# Nanobody mutations against an Actinomycetes acyl carrier protein

Target, acyl carrier protein from Actinomycetes: MTSALEVVRQEINEQVRQRATAVLMLTSGDPEVEEPNDLGDLDSFSVVQLILSLEDYYQVSLLEDMPTFEGKTFEDLTEFVIERIDRQEAAAEANKAGTAG

Starting nanobody, numbered sequentially along its chain: EVQLAESGGGLVEPGGSLRLSCAASGRPIILMILGWGRQAPGKQRELVATIPADGNAEYVDSVKGRFTISRDNAKNTVYLQMNSLKPEDTAVYYCNAERVRLYGDPYSSWGQGTQVTVSS

Computed backbone of the complex, before any changes:
Amino acid sequence: MTSALEVVRQEINEQVRQRATAVLMLTSGDPEVEEPNDLGDLDSFSVVQLILSLEDYYQVSLLEDMPTFEGKTFEDLTEFVIERIDRQEAAAEANKAGTAG
Amino acid sequence: EVQLAESGGGLVEPGGSLRLSCAASGRPIILMILGWGRQAPGKQRELVATIPADGNAEYVDSVKGRFTISRDNAKNTVYLQMNSLKPEDTAVYYCNAERVRLYGDPYSSWGQGTQVTVSS
Repeated sequence: MTSALEVVRQEINEQVRQRATAVLMLTSGDPEVEEPNDLGDLDSFSVVQLILSLEDYYQVSLLEDMPTFEGKTFEDLTEFVIERIDRQEAAAEANKAGTAG
Repeated sequence: EVQLAESGGGLVEPGGSLRLSCAASGRPIILMILGWGRQAPGKQRELVATIPADGNAEYVDSVKGRFTISRDNAKNTVYLQMNSLKPEDTAVYYCNAERVRLYGDPYSSWGQGTQVTVSS
């Protein structure tokens, strides 16, 4: 059965894949592009556009940490997004506790 | 951590309808499991409806077909549409949000509740 964490992973992976396809449609000028297989099917500009789209959707900072990202698959990017969301939430909790104290 | 504020409760006749709203603040709800629980006088609080991030809502048998949970991630809000209300639906209704995390501890938040009374 699907766990709660796996549900989140699947939702983020679906968003990554859909947005990657949308960015490719826009940057290629071809509305009938096939879904890319991985990030290697996107040029550098398209990858930046994908990251910015995810930042807006999840209200998370991703681009400044992209130099540390070494993955190639949409699954790799999914895990990166999960990590950044979780860690930024934890940082916000620490700042709130520090401000209140 | 997410703060939850319920509204929409009130007094309604049997067979009537109410729509409860739950406004979330502090965190986006987009990755959370959202729910509604209720606590009737003299009883334990029970979850009656949940809706995970993928939108596949689940209900307890006693409300299935009558209650509909929905979420609006853009508005950071969750709703409970309650139709065909019965006196046994009388309770304080609480909004619930559960966040499971790969990096960090899970957490659960409950609102302060809104009273629903179904009476002639």

All structures and binding outcomes here are computational estimates, and none has been measured.

## p.Tyr103Ala

What happens when CDR3 trades an aromatic ring for a methyl group?

Prediction: Computed binding goes down sharply. Tyr103 lies against the target's Glu83, Asp86 and Arg87, with a backbone hydrogen bond to Asp86. The alanine mutant has no reliable pose, suggesting that the ring anchors the loop.

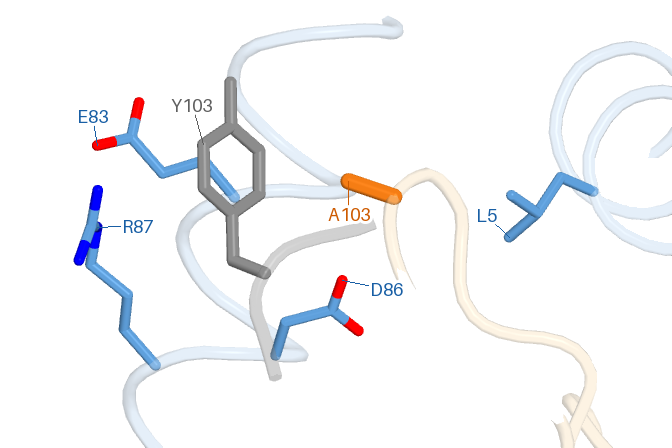
p.Tyr103Ala laid onto the starting pose, with the old side chain gray, the new one orange, and target Leu5, Glu83, Asp86 and Arg87 blue. Only one of the repeated predictions is pictured each time, with dashes for its possible hydrogen bonds; the text goes by what most predictions agree on, which may be fewer bonds.

## p.Tyr107Asn

How does a small amide fare later in CDR3?

Prediction: The mutant is far less likely to bind, by the model. Tyr107 touches and hydrogen-bonds to target Glu89, whereas with asparagine the complex cannot be placed confidently. The starting loop may depend on that contact.

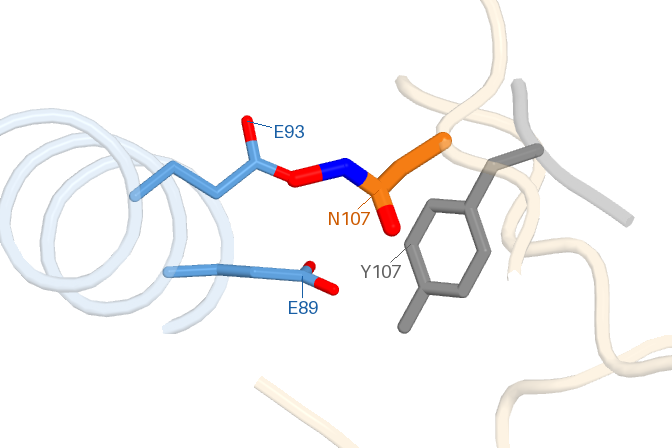
p.Tyr107Asn beside target Glu89 and Glu93.

## p.Tyr103Glu

What about an acid at position 103?

Prediction: Predicted affinity is much lower. No dependable pose emerges. Like alanine, glutamate lacks the ring, and its charge may also repel target Glu83 and Asp86.

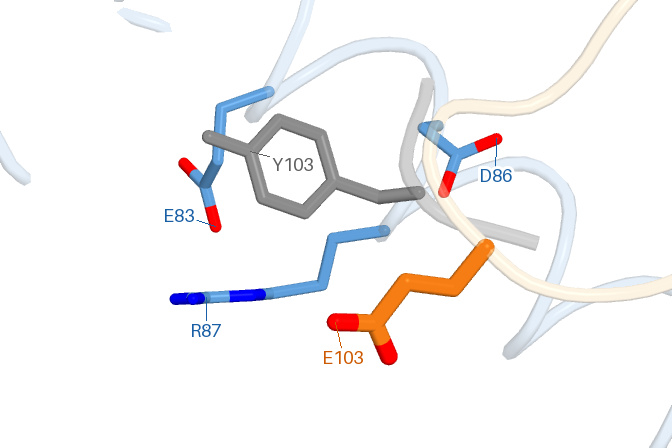
p.Tyr103Glu with target Glu83, Asp86 and Arg87.

## p.Asp105Pro

What does proline do within CDR3?

Prediction: Computed binding goes up, and this mutant becomes the working design. Neither residue touches the target consistently. The binder's Arg27 gains a hydrogen bond to the target's Gln59 backbone, while Tyr107 loses its hold on target Glu89. Proline may stiffen the loop, or removing an acid may suit this acidic surface.

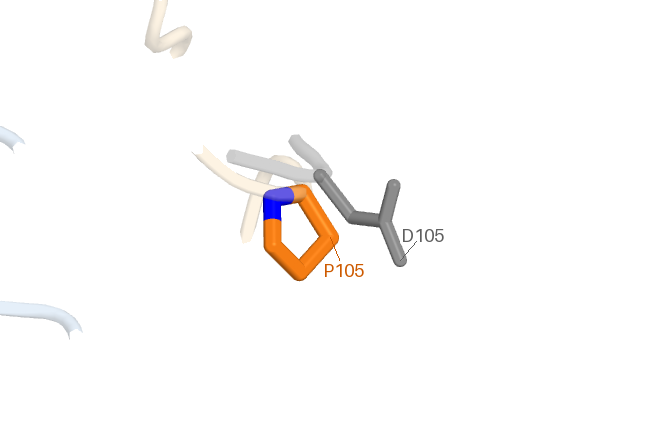
p.Asp105Pro, with no target residue close enough to draw.

## p.Ala53Gly

Does a methyl group matter in CDR2?

Prediction: The mutant underperforms badly in silico. Both residues merely graze target Val7 and Glu11, so local contacts explain little. Among other shifts, binder Leu31 leaves target Val8. Glycine's flexibility may unsettle the neighbouring loops.

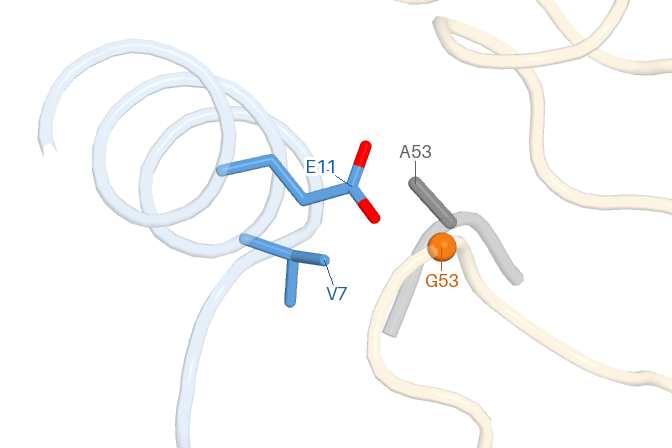
p.Ala53Gly near target Val7 and Glu11.

## p.Leu31Pro

How does proline fare in CDR1?

Prediction: Predicted affinity is lower. Leu31 nestles among the target's hydrophobic Val8, Ile12, Tyr58 and Ile85. Proline instead meets target Val7, Val8 and Glu11, and binder Arg27 loses its salt bridge to target Glu89. The compact ring probably fills this patch less well.

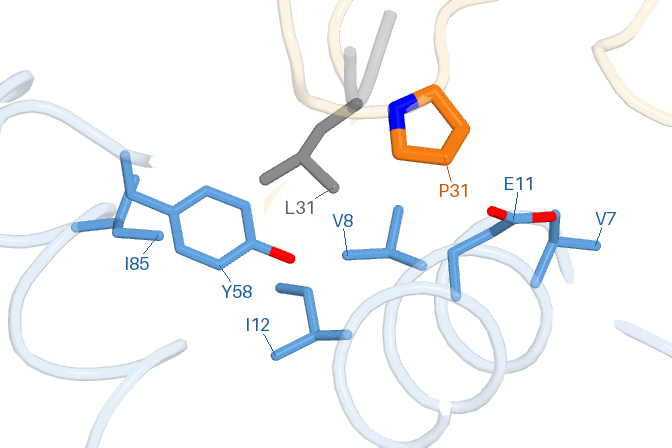
p.Leu31Pro among target Val7, Val8, Glu11, Ile12, Tyr58 and Ile85.

## p.Arg101Lys

Are two positive side chains interchangeable in CDR3?

Prediction: Computed binding drops steeply. Arg101 rests on target Asp86 and forms salt bridges with Glu89 and Glu93. Lysine keeps the Asp86 contact and the Glu89 bridge but misses Glu93. Arginine's longer reach and broad guanidinium group seem necessary to span these acids.

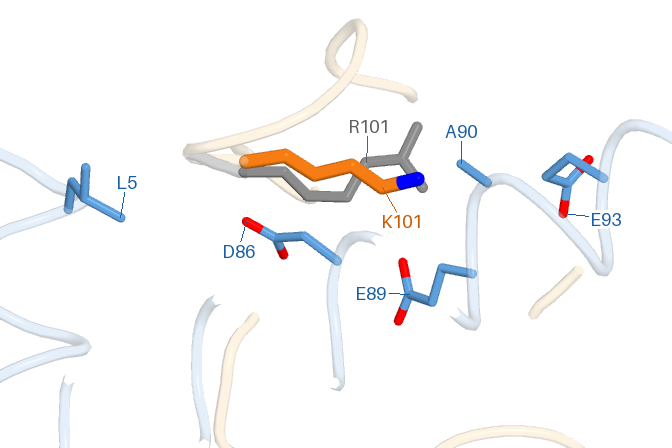
p.Arg101Lys facing target Asp86, Glu89 and Glu93.

## p.Pro28Ala

What follows when CDR1's proline becomes alanine?

Prediction: Binding is much less likely, by the model. Pro28 leans on target Gln59, while alanine makes no lasting contact, and binder Arg27 loses its hydrogen bond to the Gln59 backbone. These changes alone do not establish why the drop is so large.

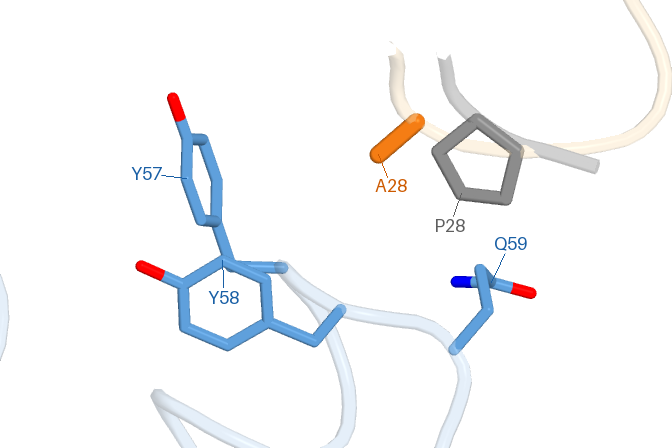
p.Pro28Ala near target Tyr57, Tyr58 and Gln59.

## p.Arg101Ile

How does a branched hydrocarbon do at position 101?

Prediction: It falls far short of the working design in silico. The model finds no convincing pose. Isoleucine cannot form arginine's salt bridges to target Glu89 and Glu93, which probably accounts for the loss.

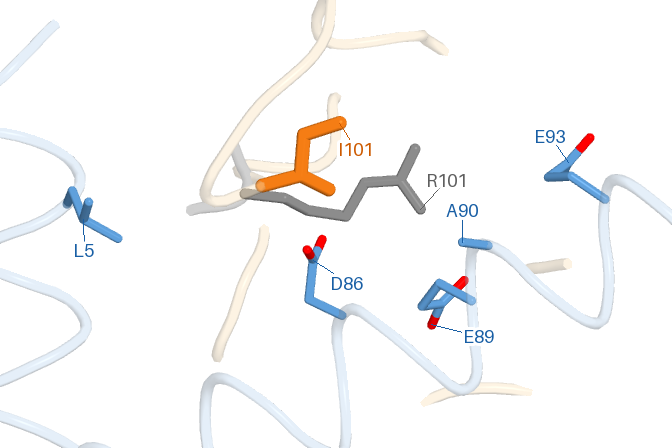
p.Arg101Ile with target Asp86, Glu89 and Glu93.

## p.Arg101Tyr

And a large aromatic residue with a hydroxyl?

Prediction: Predicted affinity is again far lower. Tyrosine lies against target Asp86 and Glu89 and hydrogen-bonds to the latter, but the salt bridges vanish. A neutral hydrogen bond appears to be a poor substitute for charge pairing here.

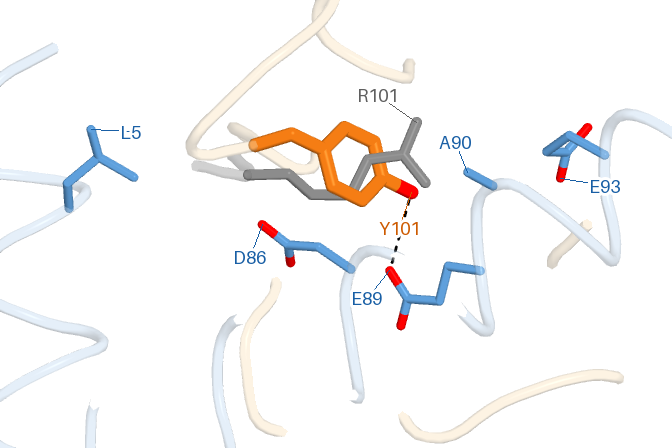
p.Arg101Tyr against target Asp86, Glu89 and Glu93.

## p.Pro28Asn

What does an amide do at CDR1 position 28?

Prediction: The mutant outperforms in silico and joins p.Asp105Pro in the working design. Asparagine only brushes target Tyr58, while binder Arg27 gains a salt bridge to target Glu93. The Gln59 contacts disappear, as with alanine, so they are evidently dispensable. Asparagine may favor a loop shape that repositions Arg27.

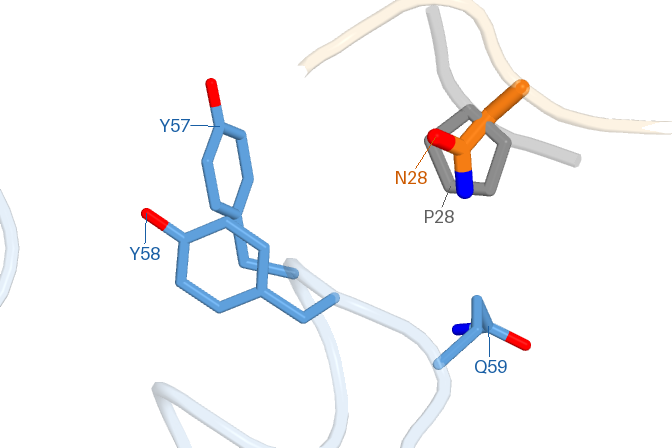
p.Pro28Asn near target Tyr57, Tyr58 and Gln59.

## p.Arg99Tyr

What if tyrosine replaces CDR3's other arginine?

Prediction: Computed binding goes down heavily. Arg99 forms salt bridges with target Asp86 and Glu89, whereas tyrosine simply rests on Glu89. Binder Leu31 also slips off target Ile12 and Tyr58. The lost charge pairing and disturbed hydrophobic contacts probably both contribute.

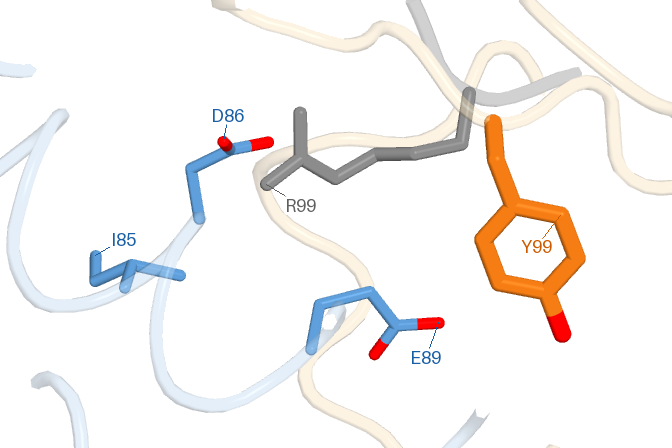
p.Arg99Tyr beside target Ile85, Asp86 and Glu89.

## p.Tyr107Val

How does valine do at position 107 in the current CDR3?

Prediction: Predicted affinity is about the same, and the working design keeps tyrosine. Tyr107 now only skims target Glu89 and Glu93, and valine skims Glu93, so there seems little to lose. Asparagine was tried while Tyr107 still held Glu89, so the contrast may reflect the background as much as the side chain.

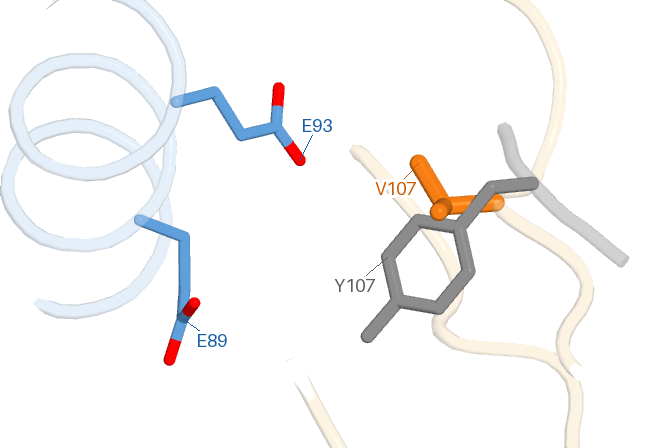
p.Tyr107Val near target Glu89 and Glu93.

## p.Arg101Asn

What about a short polar residue at position 101?

Prediction: The model makes this mutant far less likely to bind. Its pose is unresolved. Asparagine has neither the charge nor, presumably, the reach to link target Glu89 and Glu93 as arginine does.

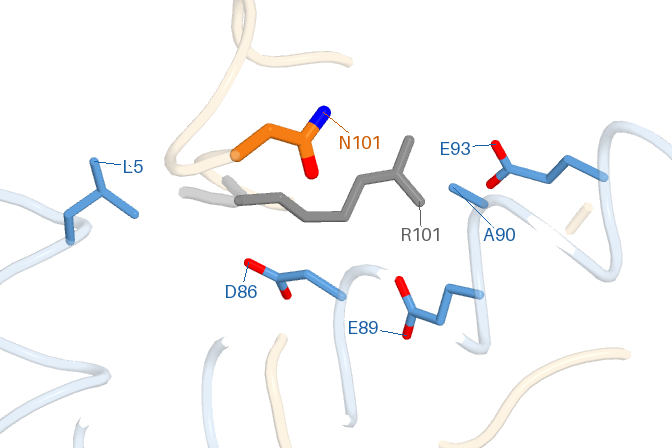
p.Arg101Asn laid onto the working design's pose, with target Asp86, Glu89 and Glu93.

## p.Arg27Tyr

What happens when CDR1's arginine becomes tyrosine?

Prediction: The mutant underperforms by a wide margin in silico. Tyrosine still touches target Glu89 and Glu93, but arginine's salt bridges give way to a hydrogen bond with Glu93. Binder Ile30 also leaves target Tyr57, and Leu31 leaves Ile12 and Tyr58. The charge may help hold CDR1 in place.

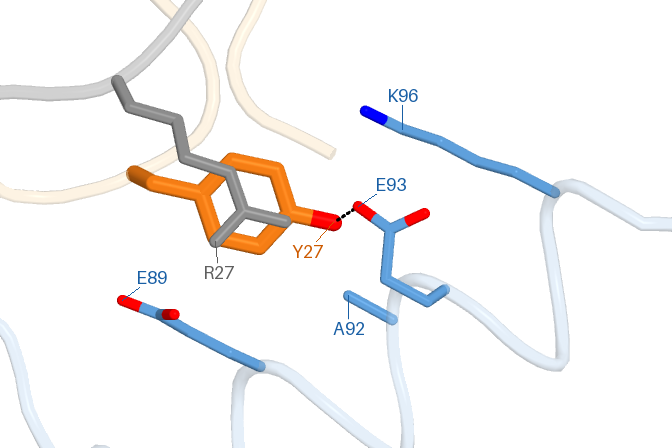
p.Arg27Tyr beside target Glu89, Glu93 and Lys96.

## p.Arg101Gly

What if position 101 has no side chain?

Prediction: Computed binding falls a long way. No trustworthy pose is found. Glycine offers nothing to target Glu89 and Glu93 and may also loosen CDR3.

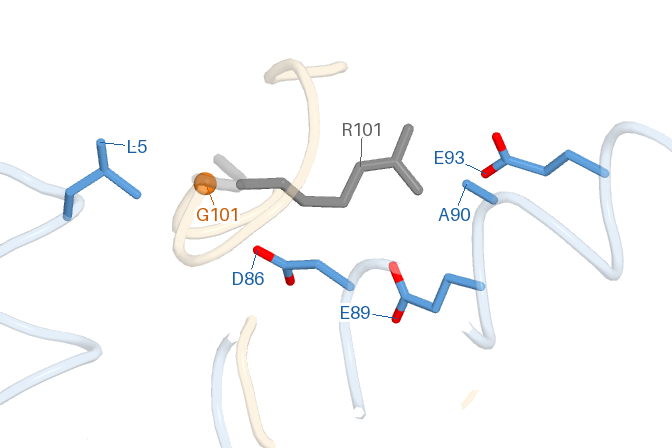
p.Arg101Gly laid onto the working design's pose, with target Asp86, Glu89 and Glu93.

## p.Leu102Lys

How does a positive charge compare with leucine in CDR3?

Prediction: Predicted affinity is higher, and the mutation is kept. Leu102 sits against target Ile82. Lysine instead forms a salt bridge with target Glu79, preserving the backbone hydrogen bond to Asp86. Binder Tyr103 takes over the Ile82 contact and hydrogen-bonds to Glu79. The loop apparently gains a charge pair while keeping Ile82 covered.

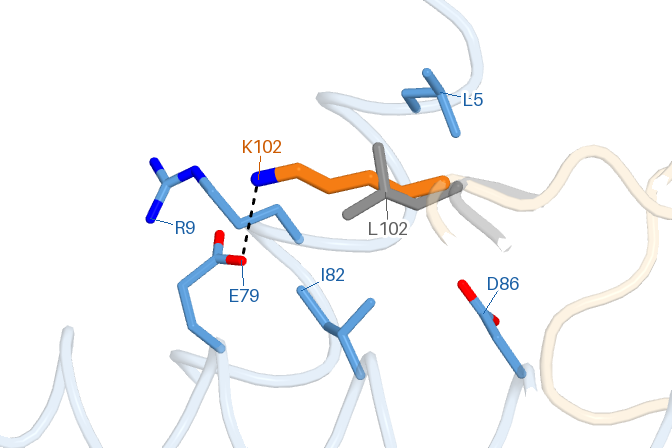
p.Leu102Lys with target Glu79, Ile82 and Asp86.

## What the target wants

The best design is p.Pro28Asn + p.Leu102Lys + p.Asp105Pro, with a confidently modelled interface and far higher predicted affinity than the start.

Final sequence: EVQLAESGGGLVEPGGSLRLSCAASGRNIILMILGWGRQAPGKQRELVATIPADGNAEYVDSVKGRFTISRDNAKNTVYLQMNSLKPEDTAVYYCNAERVRKYGPPYSSWGQGTQVTVSS

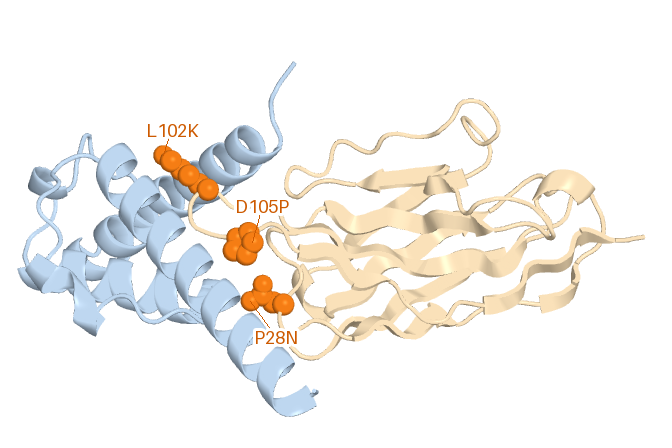
The final complex, with the target pale blue, the binder pale orange and the mutated side chains as orange spheres.

The predictions favor positive side chains along the target's acidic helix. In the binder, Arg99 pairs with target Asp86 and Glu89, Arg101 with Glu89 and Glu93, Arg27 with Glu93, and Lys102 with Glu79. They also favor the ring of binder Tyr103 over target Ile82, Glu83, Asp86 and Arg87, and hydrophobic Leu31 among target Val8, Ile12, Tyr58 and Ile85. Binder Ile30 and Val100 add nonpolar contacts, though neither is tested by mutation.

Binder Asn28 and Pro105 are favored despite little direct contact, perhaps through loop shape. The predictions argue against neutralizing the interface arginines, using even lysine at 101, and replacing Tyr103 with a small or acidic residue. They also disfavor proline at 31, alanine at 28, glycine at 53 and, at least in the starting loop, asparagine at 107.